Design review: a minibinder against an antibiotic biosynthesis monooxygenase family protein

The target is an antibiotic biosynthesis monooxygenase family protein from Actinomycetes, and the binder is a small helical protein.

Target sequence: MIVELAALRVAAADGAAFESAFAEADGIYRRARGWHSARLLRCVEDETRYVIEATWDHIEDQTVTFAKDGLLDEFLALVGSLFVGRPELLHYEPVGSELRRAKVADAP

Starting binder sequence: MKTKFGEFLEENEDRIDRVAKEVVRELGVKDEKDRRQLYSLIYFGIIMSPDSDSFDERLRKAKKFARKLLRFLRRRRRR

Computed backbone of the complex, before any changes:
Amino acid sequence: MIVELAALRVAAADGAAFESAFAEADGIYRRARGWHSARLLRCVEDETRYVIEATWDHIEDQTVTFAKDGLLDEFLALVGSLFVGRPELLHYEPVGSELRRAKVADAP
Amino acid sequence: MKTKFGEFLEENEDRIDRVAKEVVRELGVKDEKDRRQLYSLIYFGIIMSPDSDSFDERLRKAKKFARKLLRFLRRRRRR
Repeated sequence: MIVELAALRVAAADGAAFESAFAEADGIYRRARGWHSARLLRCVEDETRYVIEATWDHIEDQTVTFAKDGLLDEFLALVGSLFVGRPELLHYEPVGSELRRAKVADAP
Repeated sequence: MKTKFGEFLEENEDRIDRVAKEVVRELGVKDEKDRRQLYSLIYFGIIMSPDSDSFDERLRKAKKFARKLLRFLRRRRRR
């Protein structure tokens, strides 16, 4: 499993339009090989900052196949006009087990 | 172990920045918000292109996106 984090900037006046446009990207993502999830996060400290968090089977599903299948073109046509500044995009793999709160405490 | 994506970014970050700025300048766009949007679209188009694409092919595709956005922006300003 690969976690994509794409850090983006959008002018404050365009935030609502961007959020609505991202919601419509569901139809694009559903056609993507190896895609599992995508979520838009808005920075609490600075409303112009967003992160797209998406999960994929393999890094090449995002870095190669998404573009080759024409889905990148569709994605950028939908949301790309709203980005400002330099995007930052990196891919991560989970390390070890997820640390989480246990369900209904059965504390040892 | 490095990925082709990561190697491309490390090797080309400064070049992508310079080329994106150059394209925006060549398009003759004066509005600062429009310039930032075009810059971002070009930059993103280059880094998101398939690993097998050369820099020149990535740039050609990114310019295609930028021209589409420019046509949209020019239509808005004609009013």

All structures and binding outcomes described here are computed; none has been measured.

E7R is worth a look, because it isn't predicted to move binding to the target. E7 sits on the binder's helix 1 and has no steady contact with the target, and R7 finds none either. Reversing a charge out here probably matters little because nothing on the target is close enough to feel it. The starting design stays the current lead.

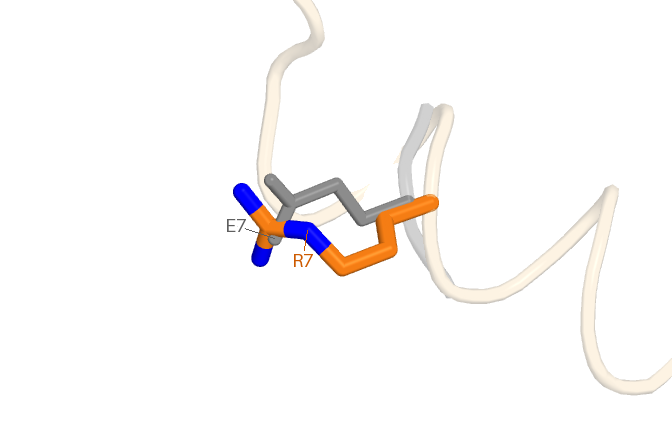
E7R, with the old side chain in gray and the new one in orange; target residues would be blue, but none is close enough to be drawn. These views use one predicted model apiece and draw its polar contacts as dashes; a bond that most other predictions lack is treated as absent in the text.

Predicted binding to the target after Y39R/P50K/S52A: reduced, tentatively. In the lead, Y39 on helix 2 lies against target G85 and R86, P50 in the following loop rests on A67 and K68, and S52 only grazes K68. The model can't place the variant reliably, so its new contacts are unknown. R39 and K50 both bring positive charge towards positive target residues, a plausible cause, but the three swaps aren't separated. The lead is unchanged.

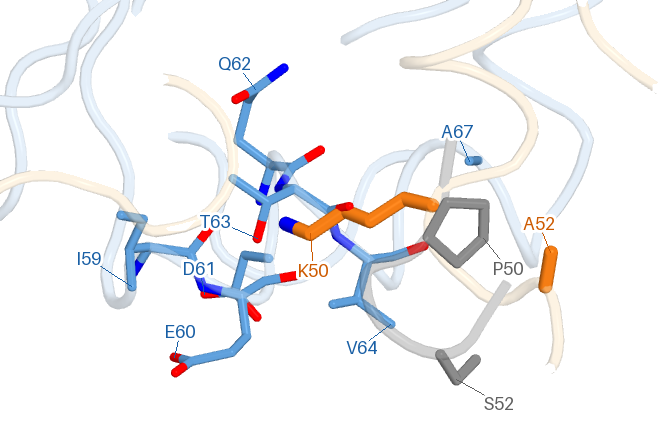
P50K and S52A, with the variant laid onto the earlier design's pose, near target residues I59 to V64 and A67.

Variant Y43M behaves as a compromised binder in the prediction. Y43, on helix 2, covers R86 and P87 in the target's loop. With M43 the model no longer gives a dependable placement. The likely loss is the flat aromatic ring, which suits both an arginine and a proline; methionine is greasy but has no ring. Y43 stays in the lead.

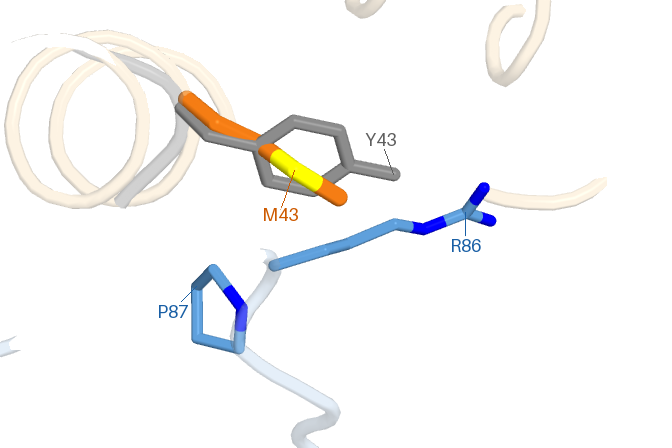
Y43M, with the variant laid onto the earlier design's pose, beside target residues R86 and P87.

Introducing M48E into the binder decreases its predicted affinity for the target. M48 is near the end of helix 2, where it touches L72 and L89 of the target. No trustworthy placement comes back for E48. A negative charge is probably a poor match for two leucines, since it gives up its water without gaining a partner. The lead keeps M48.

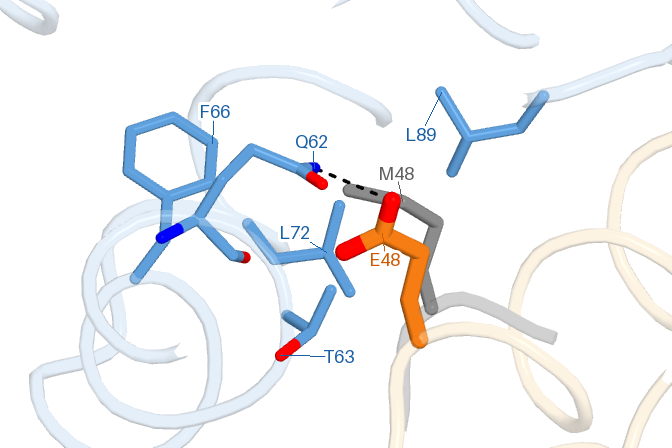
M48E, near target residues Q62, T63, F66, L72 and L89.

What R36E does, basically, is boost predicted binding. Residue 36 is on helix 2, and both the old arginine and the new glutamate lie against target V84. The listed contact is the same before and after, so it doesn't explain the gain. One possibility is that a negative charge sits more comfortably in the neighborhood of target R86. E36 is carried forward, and this variant becomes the current lead.

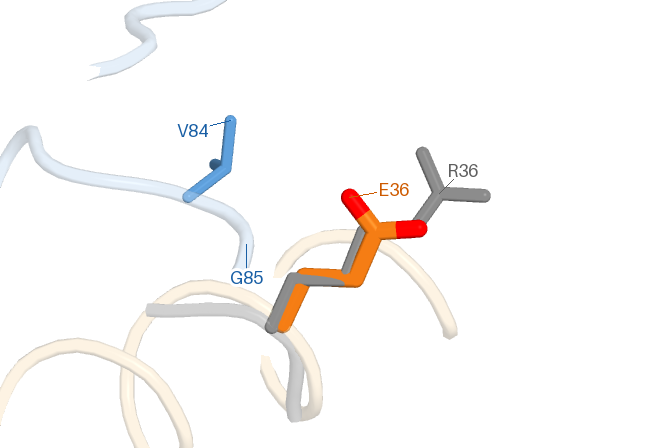
R36E, beside target residues V84 and G85.

S40T/L41G/F44I is worth a look, because it is predicted to impair binding to the target badly. All three residues are on helix 2. S40 touches F83 and V84 and its side chain hydrogen-bonds to the backbone of G85; L41 fills in against L76 and G80; F44 reaches L8, L76, F83 and P87. The variant's placement is unreliable. L41G removes a whole greasy side chain, which may contribute, but the share of each swap is unknown. The lead stands.

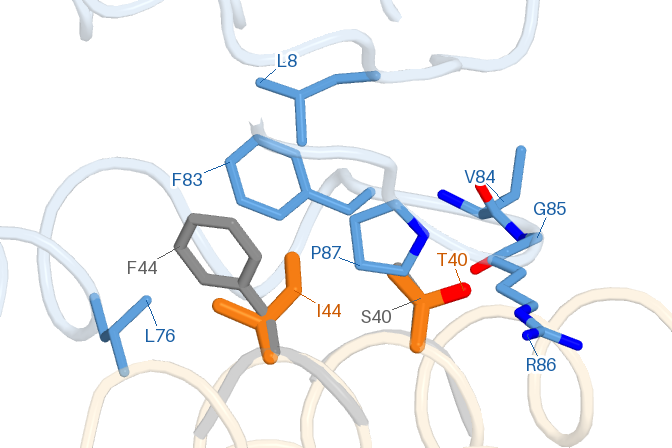
S40T and F44I, with the variant laid onto the earlier design's pose, around target residues L8, L76 and F83 to P87.

Predicted binding to the target after L69S: reduced, tentatively. L69 is on helix 3 and rests on target S81; S69 has no steady contact. Nearby, F65 lets go of D73 while Q37 gains contact with L82. Serine is probably just too short to fill the space leucine leaves. L69 stays in the lead.

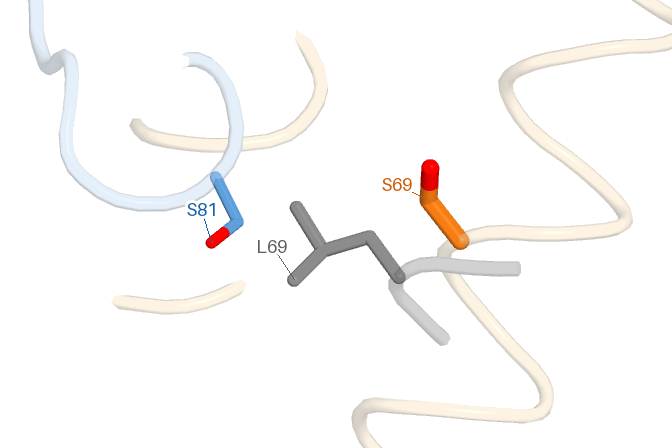
L69S, beside target residue S81.

Variant M48R/D51N behaves as a badly compromised binder in the prediction. M48 still touches L72 and L89, while D51, in the loop after helix 2, lies against V64. The model is unsure where the variant sits. As with M48E, a charged side chain is put among leucines, this time a positive one, so charge of either sign looks unwelcome. D51N may add to the damage. The lead is unchanged.

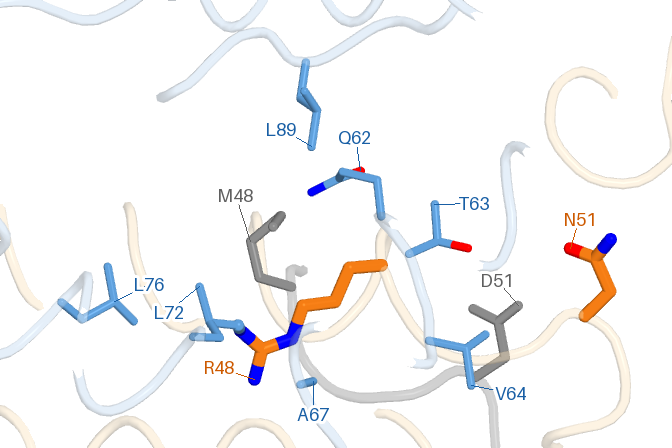
M48R and D51N, near target residues Q62, T63, V64, A67, L72, L76 and L89.

Introducing Q37I/S40D/F44M into the binder sharply decreases its predicted affinity for the target. Q37 on helix 2 hydrogen-bonds through its side chain to the backbone of S81; S40 and F44 do the jobs described above. No firm placement emerges for the variant. Isoleucine's side chain can't hydrogen-bond at all, so that link to S81 would go, though the other two swaps could matter as much. The lead keeps all three residues.

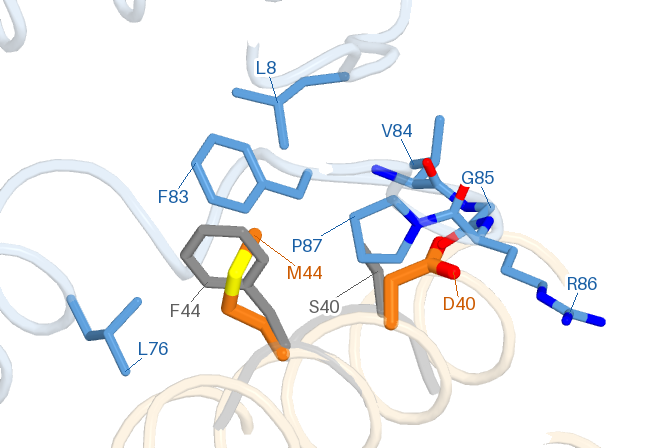
S40D and F44M, with the variant laid onto the earlier design's pose, around target residues L8, L76 and F83 to P87.

What M48L does, basically, is reduce predicted binding. L48 touches the same target leucines, L72 and L89, as M48 does, and the one listed loss is next door, where P50 leaves A67. The contacts don't really account for the result; leucine's stiffer, branched shape may fit less well than methionine. M48 remains in the lead.

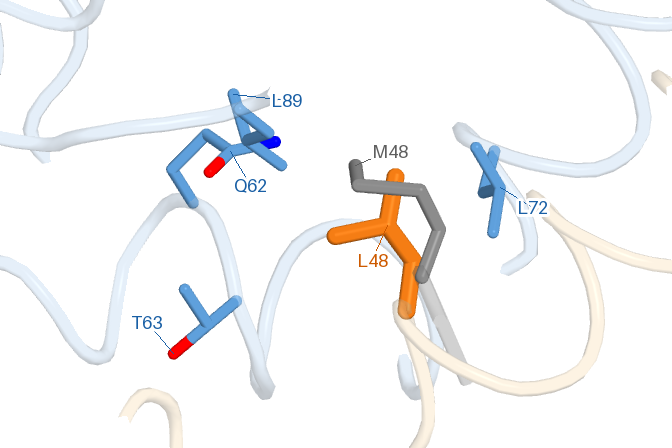
M48L, near target residues Q62, T63, L72 and L89.

G45K is worth a look, because it is predicted to improve binding to the target. G45, on helix 2, has only fleeting contact with L76. K45 lies properly against L76 and forms a salt bridge with D73, on the same target helix. Opposite charges pairing where there was no side chain before is the likely reason. K45 is carried forward in the new lead.

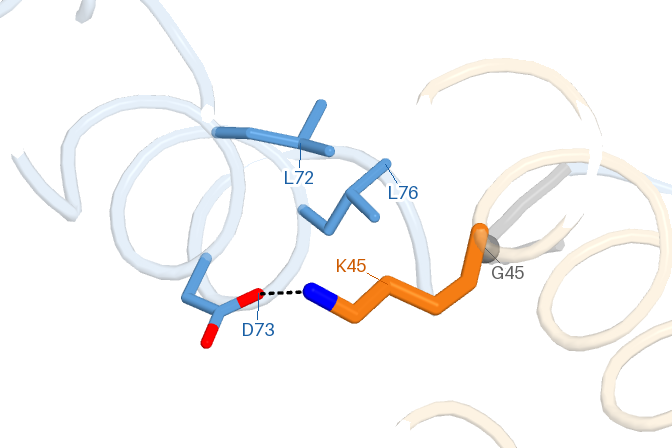
G45K, near target residues L72, D73 and L76.

Predicted binding to the target after K33L/I47M: improved, tentatively. Both residues are on helix 2. K33 gives up its salt bridge with D14, and L33 only grazes A11, D14 and V84. M47 now touches P87 and L89, where I47 had only brushed P87. Around them, Q37's side chain switches from the backbone of S81 to D14, S40 adds hydrogen bonds to the backbone of F83 and V84, and D51 and L69 lose their contacts. Methionine's longer reach may help, but the two swaps aren't separated. Both go into the new lead.

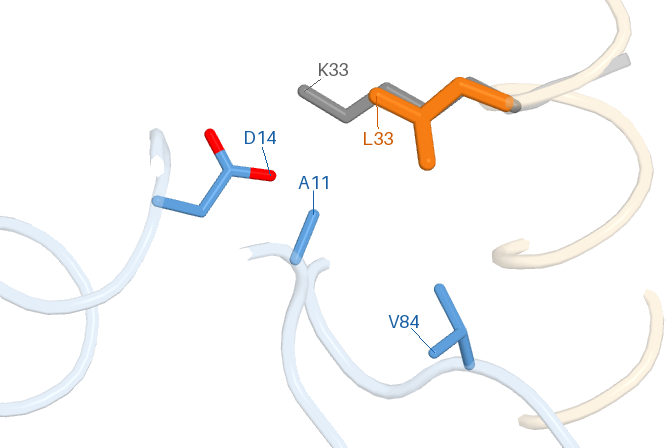
K33L, near target residues A11, D14 and V84.

Variant Q37F/S40L/L73S behaves as a badly compromised binder in the prediction. Q37 is now bonded to D14 and lies against S81 and L82, S40 is bonded to the backbone of F83, V84 and G85, and L73 on helix 3 rests on S81. The variant can't be placed with any certainty. Leucine may be too bulky for position 40, which sits close against the target's loop, but no single swap can be blamed. The lead stands.

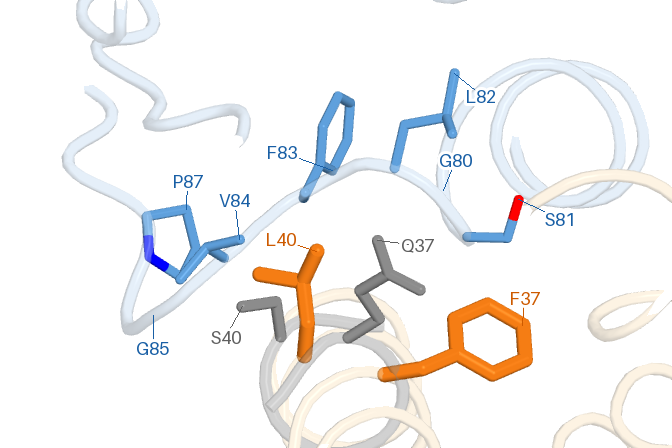
Q37F and S40L, around target residues G80 to G85 and P87.

Introducing E36R into the binder leaves its predicted affinity for the target unchanged. This puts back the starting arginine, and R36 touches V84 just as E36 does. The earlier gain from R36E therefore isn't mirrored by a loss here. The contacts don't say why; the swaps made at 33, 45 and 47 in the meantime may have changed what this position contributes. E36 stays in the lead.

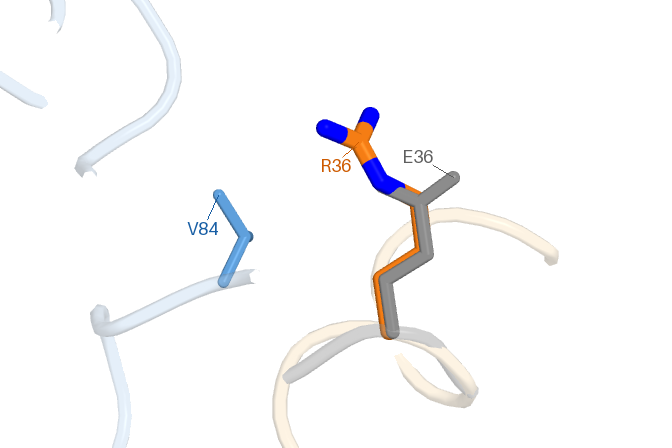
E36R, beside target residue V84.

What Y43L/F65H does, basically, is reduce predicted binding by a wide margin. L43 keeps R86 but loses P87. On helix 3, F65 had lain against D73 and L76; H65 hydrogen-bonds to D73 instead and leaves L76. S40 also loses two backbone hydrogen bonds and M47 loses P87, while Q37, E36 and M48 pick up contacts that don't make up for it. Both swaps shrink or remove greasy aromatic surface, the probable common fault. The lead keeps Y43 and F65.

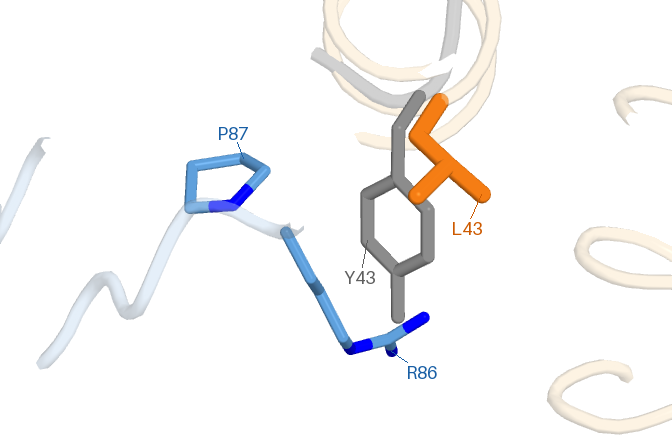
Y43L, beside target residues R86 and P87.

S40A/M48A/L69Q is worth a look, because it is predicted to improve binding to the target. A40 loses the serine's hydrogen bonds but lies against F83, V84 and G85. A48 keeps L72 and drops Q62; Q69 still touches A77, as L69 does in this lead. Elsewhere, E13 forms a salt bridge with R86, L33 touches A11, and the backbones of E36 and G85 hydrogen-bond. Small side chains may let helix 2 sit closer, though the three swaps can't be told apart. All three enter the new lead.

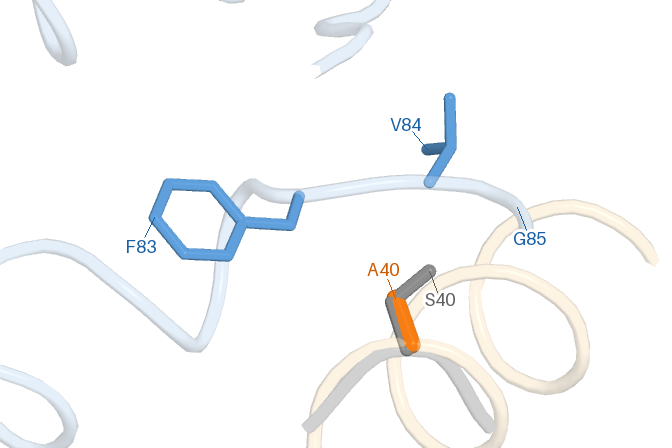
S40A, beside target residues F83, V84 and G85.

Predicted binding to the target after F5L: reduced, tentatively. F5, on helix 1, covers T63, L89 and H91, whereas L5 only skims I59. The E13 salt bridge, the L33 contact and the backbone bond at E36 go too. Leucine probably lacks the size to span the patch that the phenylalanine ring covers. F5 stays in the lead.

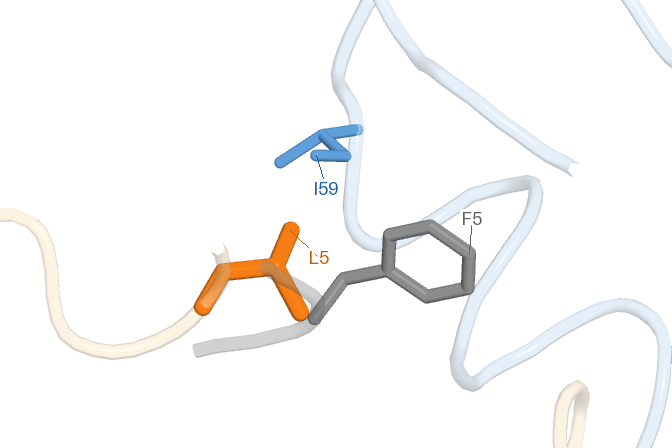
F5L, with the old binder laid onto the new pose, beside target residue I59.

Variant E13K/E36R behaves as a compromised binder in the prediction. E13, on helix 1, pairs with R86; K13 has no steady contact, and D17 takes over the salt bridge. R36 keeps both the V84 contact and the backbone bond to G85. Suspicion falls on E13K, which sets a positive charge near R86, since E36R alone made no difference in an earlier lead. The pair isn't separated, however, and the lead is unchanged.

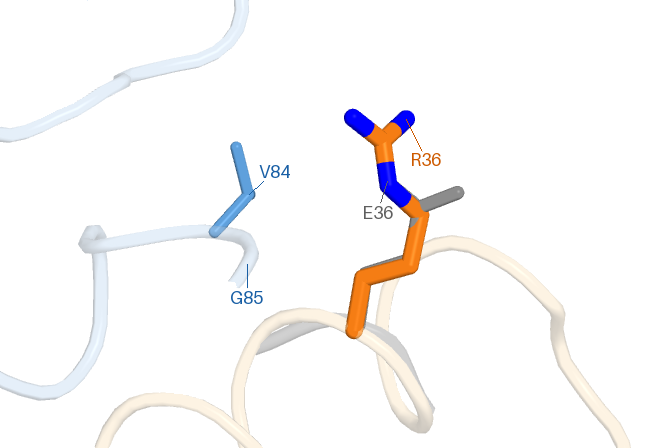
E36R, beside target residues V84 and G85.

The best design is therefore the S40A/M48A/L69Q variant. It carries K33L, R36E, S40A, G45K, I47M, M48A and L69Q, and is predicted to bind far better than the starting design.

Final binder sequence: MKTKFGEFLEENEDRIDRVAKEVVRELGVKDELDREQLYALIYFKIMASPDSDSFDERLRKAKKFARKQLRFLRRRRRR

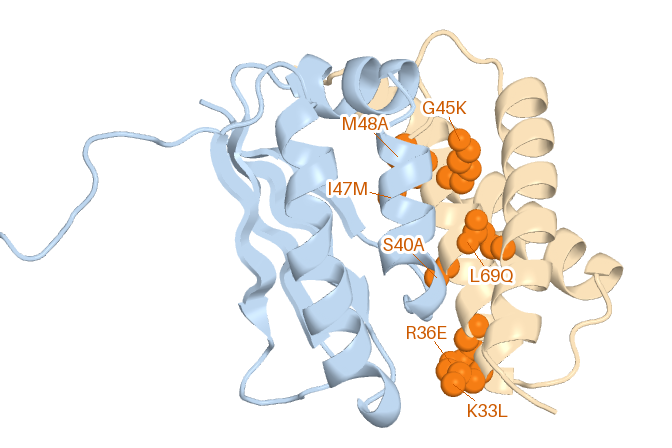
The whole final complex, with the target in pale blue, the binder in pale orange and the side chains that differ from the start as orange spheres.

What the predictions favor is a helix 2 that lies along the target's F83 to P87 loop, with helices 1 and 3 supporting it. Position 43 wants an aromatic ring over R86 and P87: methionine alone costs binding, and leucine fails alongside F65H. Position 5 wants phenylalanine over T63, L89 and H91. F44 and F65 look like aromatic positions too, and L41 like a greasy one, but they were only changed in company. Position 45 favors a lysine that can reach D73, the clearest single gain. Position 40 seems to want something small: alanine sits in the best design, while threonine, aspartate and leucine all appear in failed combinations. At 48, avoid charge; leucine does worse than methionine, and alanine is acceptable at least alongside S40A and L69Q. At 69, serine is too little, but glutamine works in that same trio. Q37 is best kept polar, and E13 negative opposite R86, both with the doubt that goes with combined swaps. Position 36 tolerates either charge in the later design, and the K33 salt bridge with D14 can be given up when I47M comes with it. Above all, avoid adding positive charge near R86 or K68, and avoid trimming the aromatic side chains that cover the loop.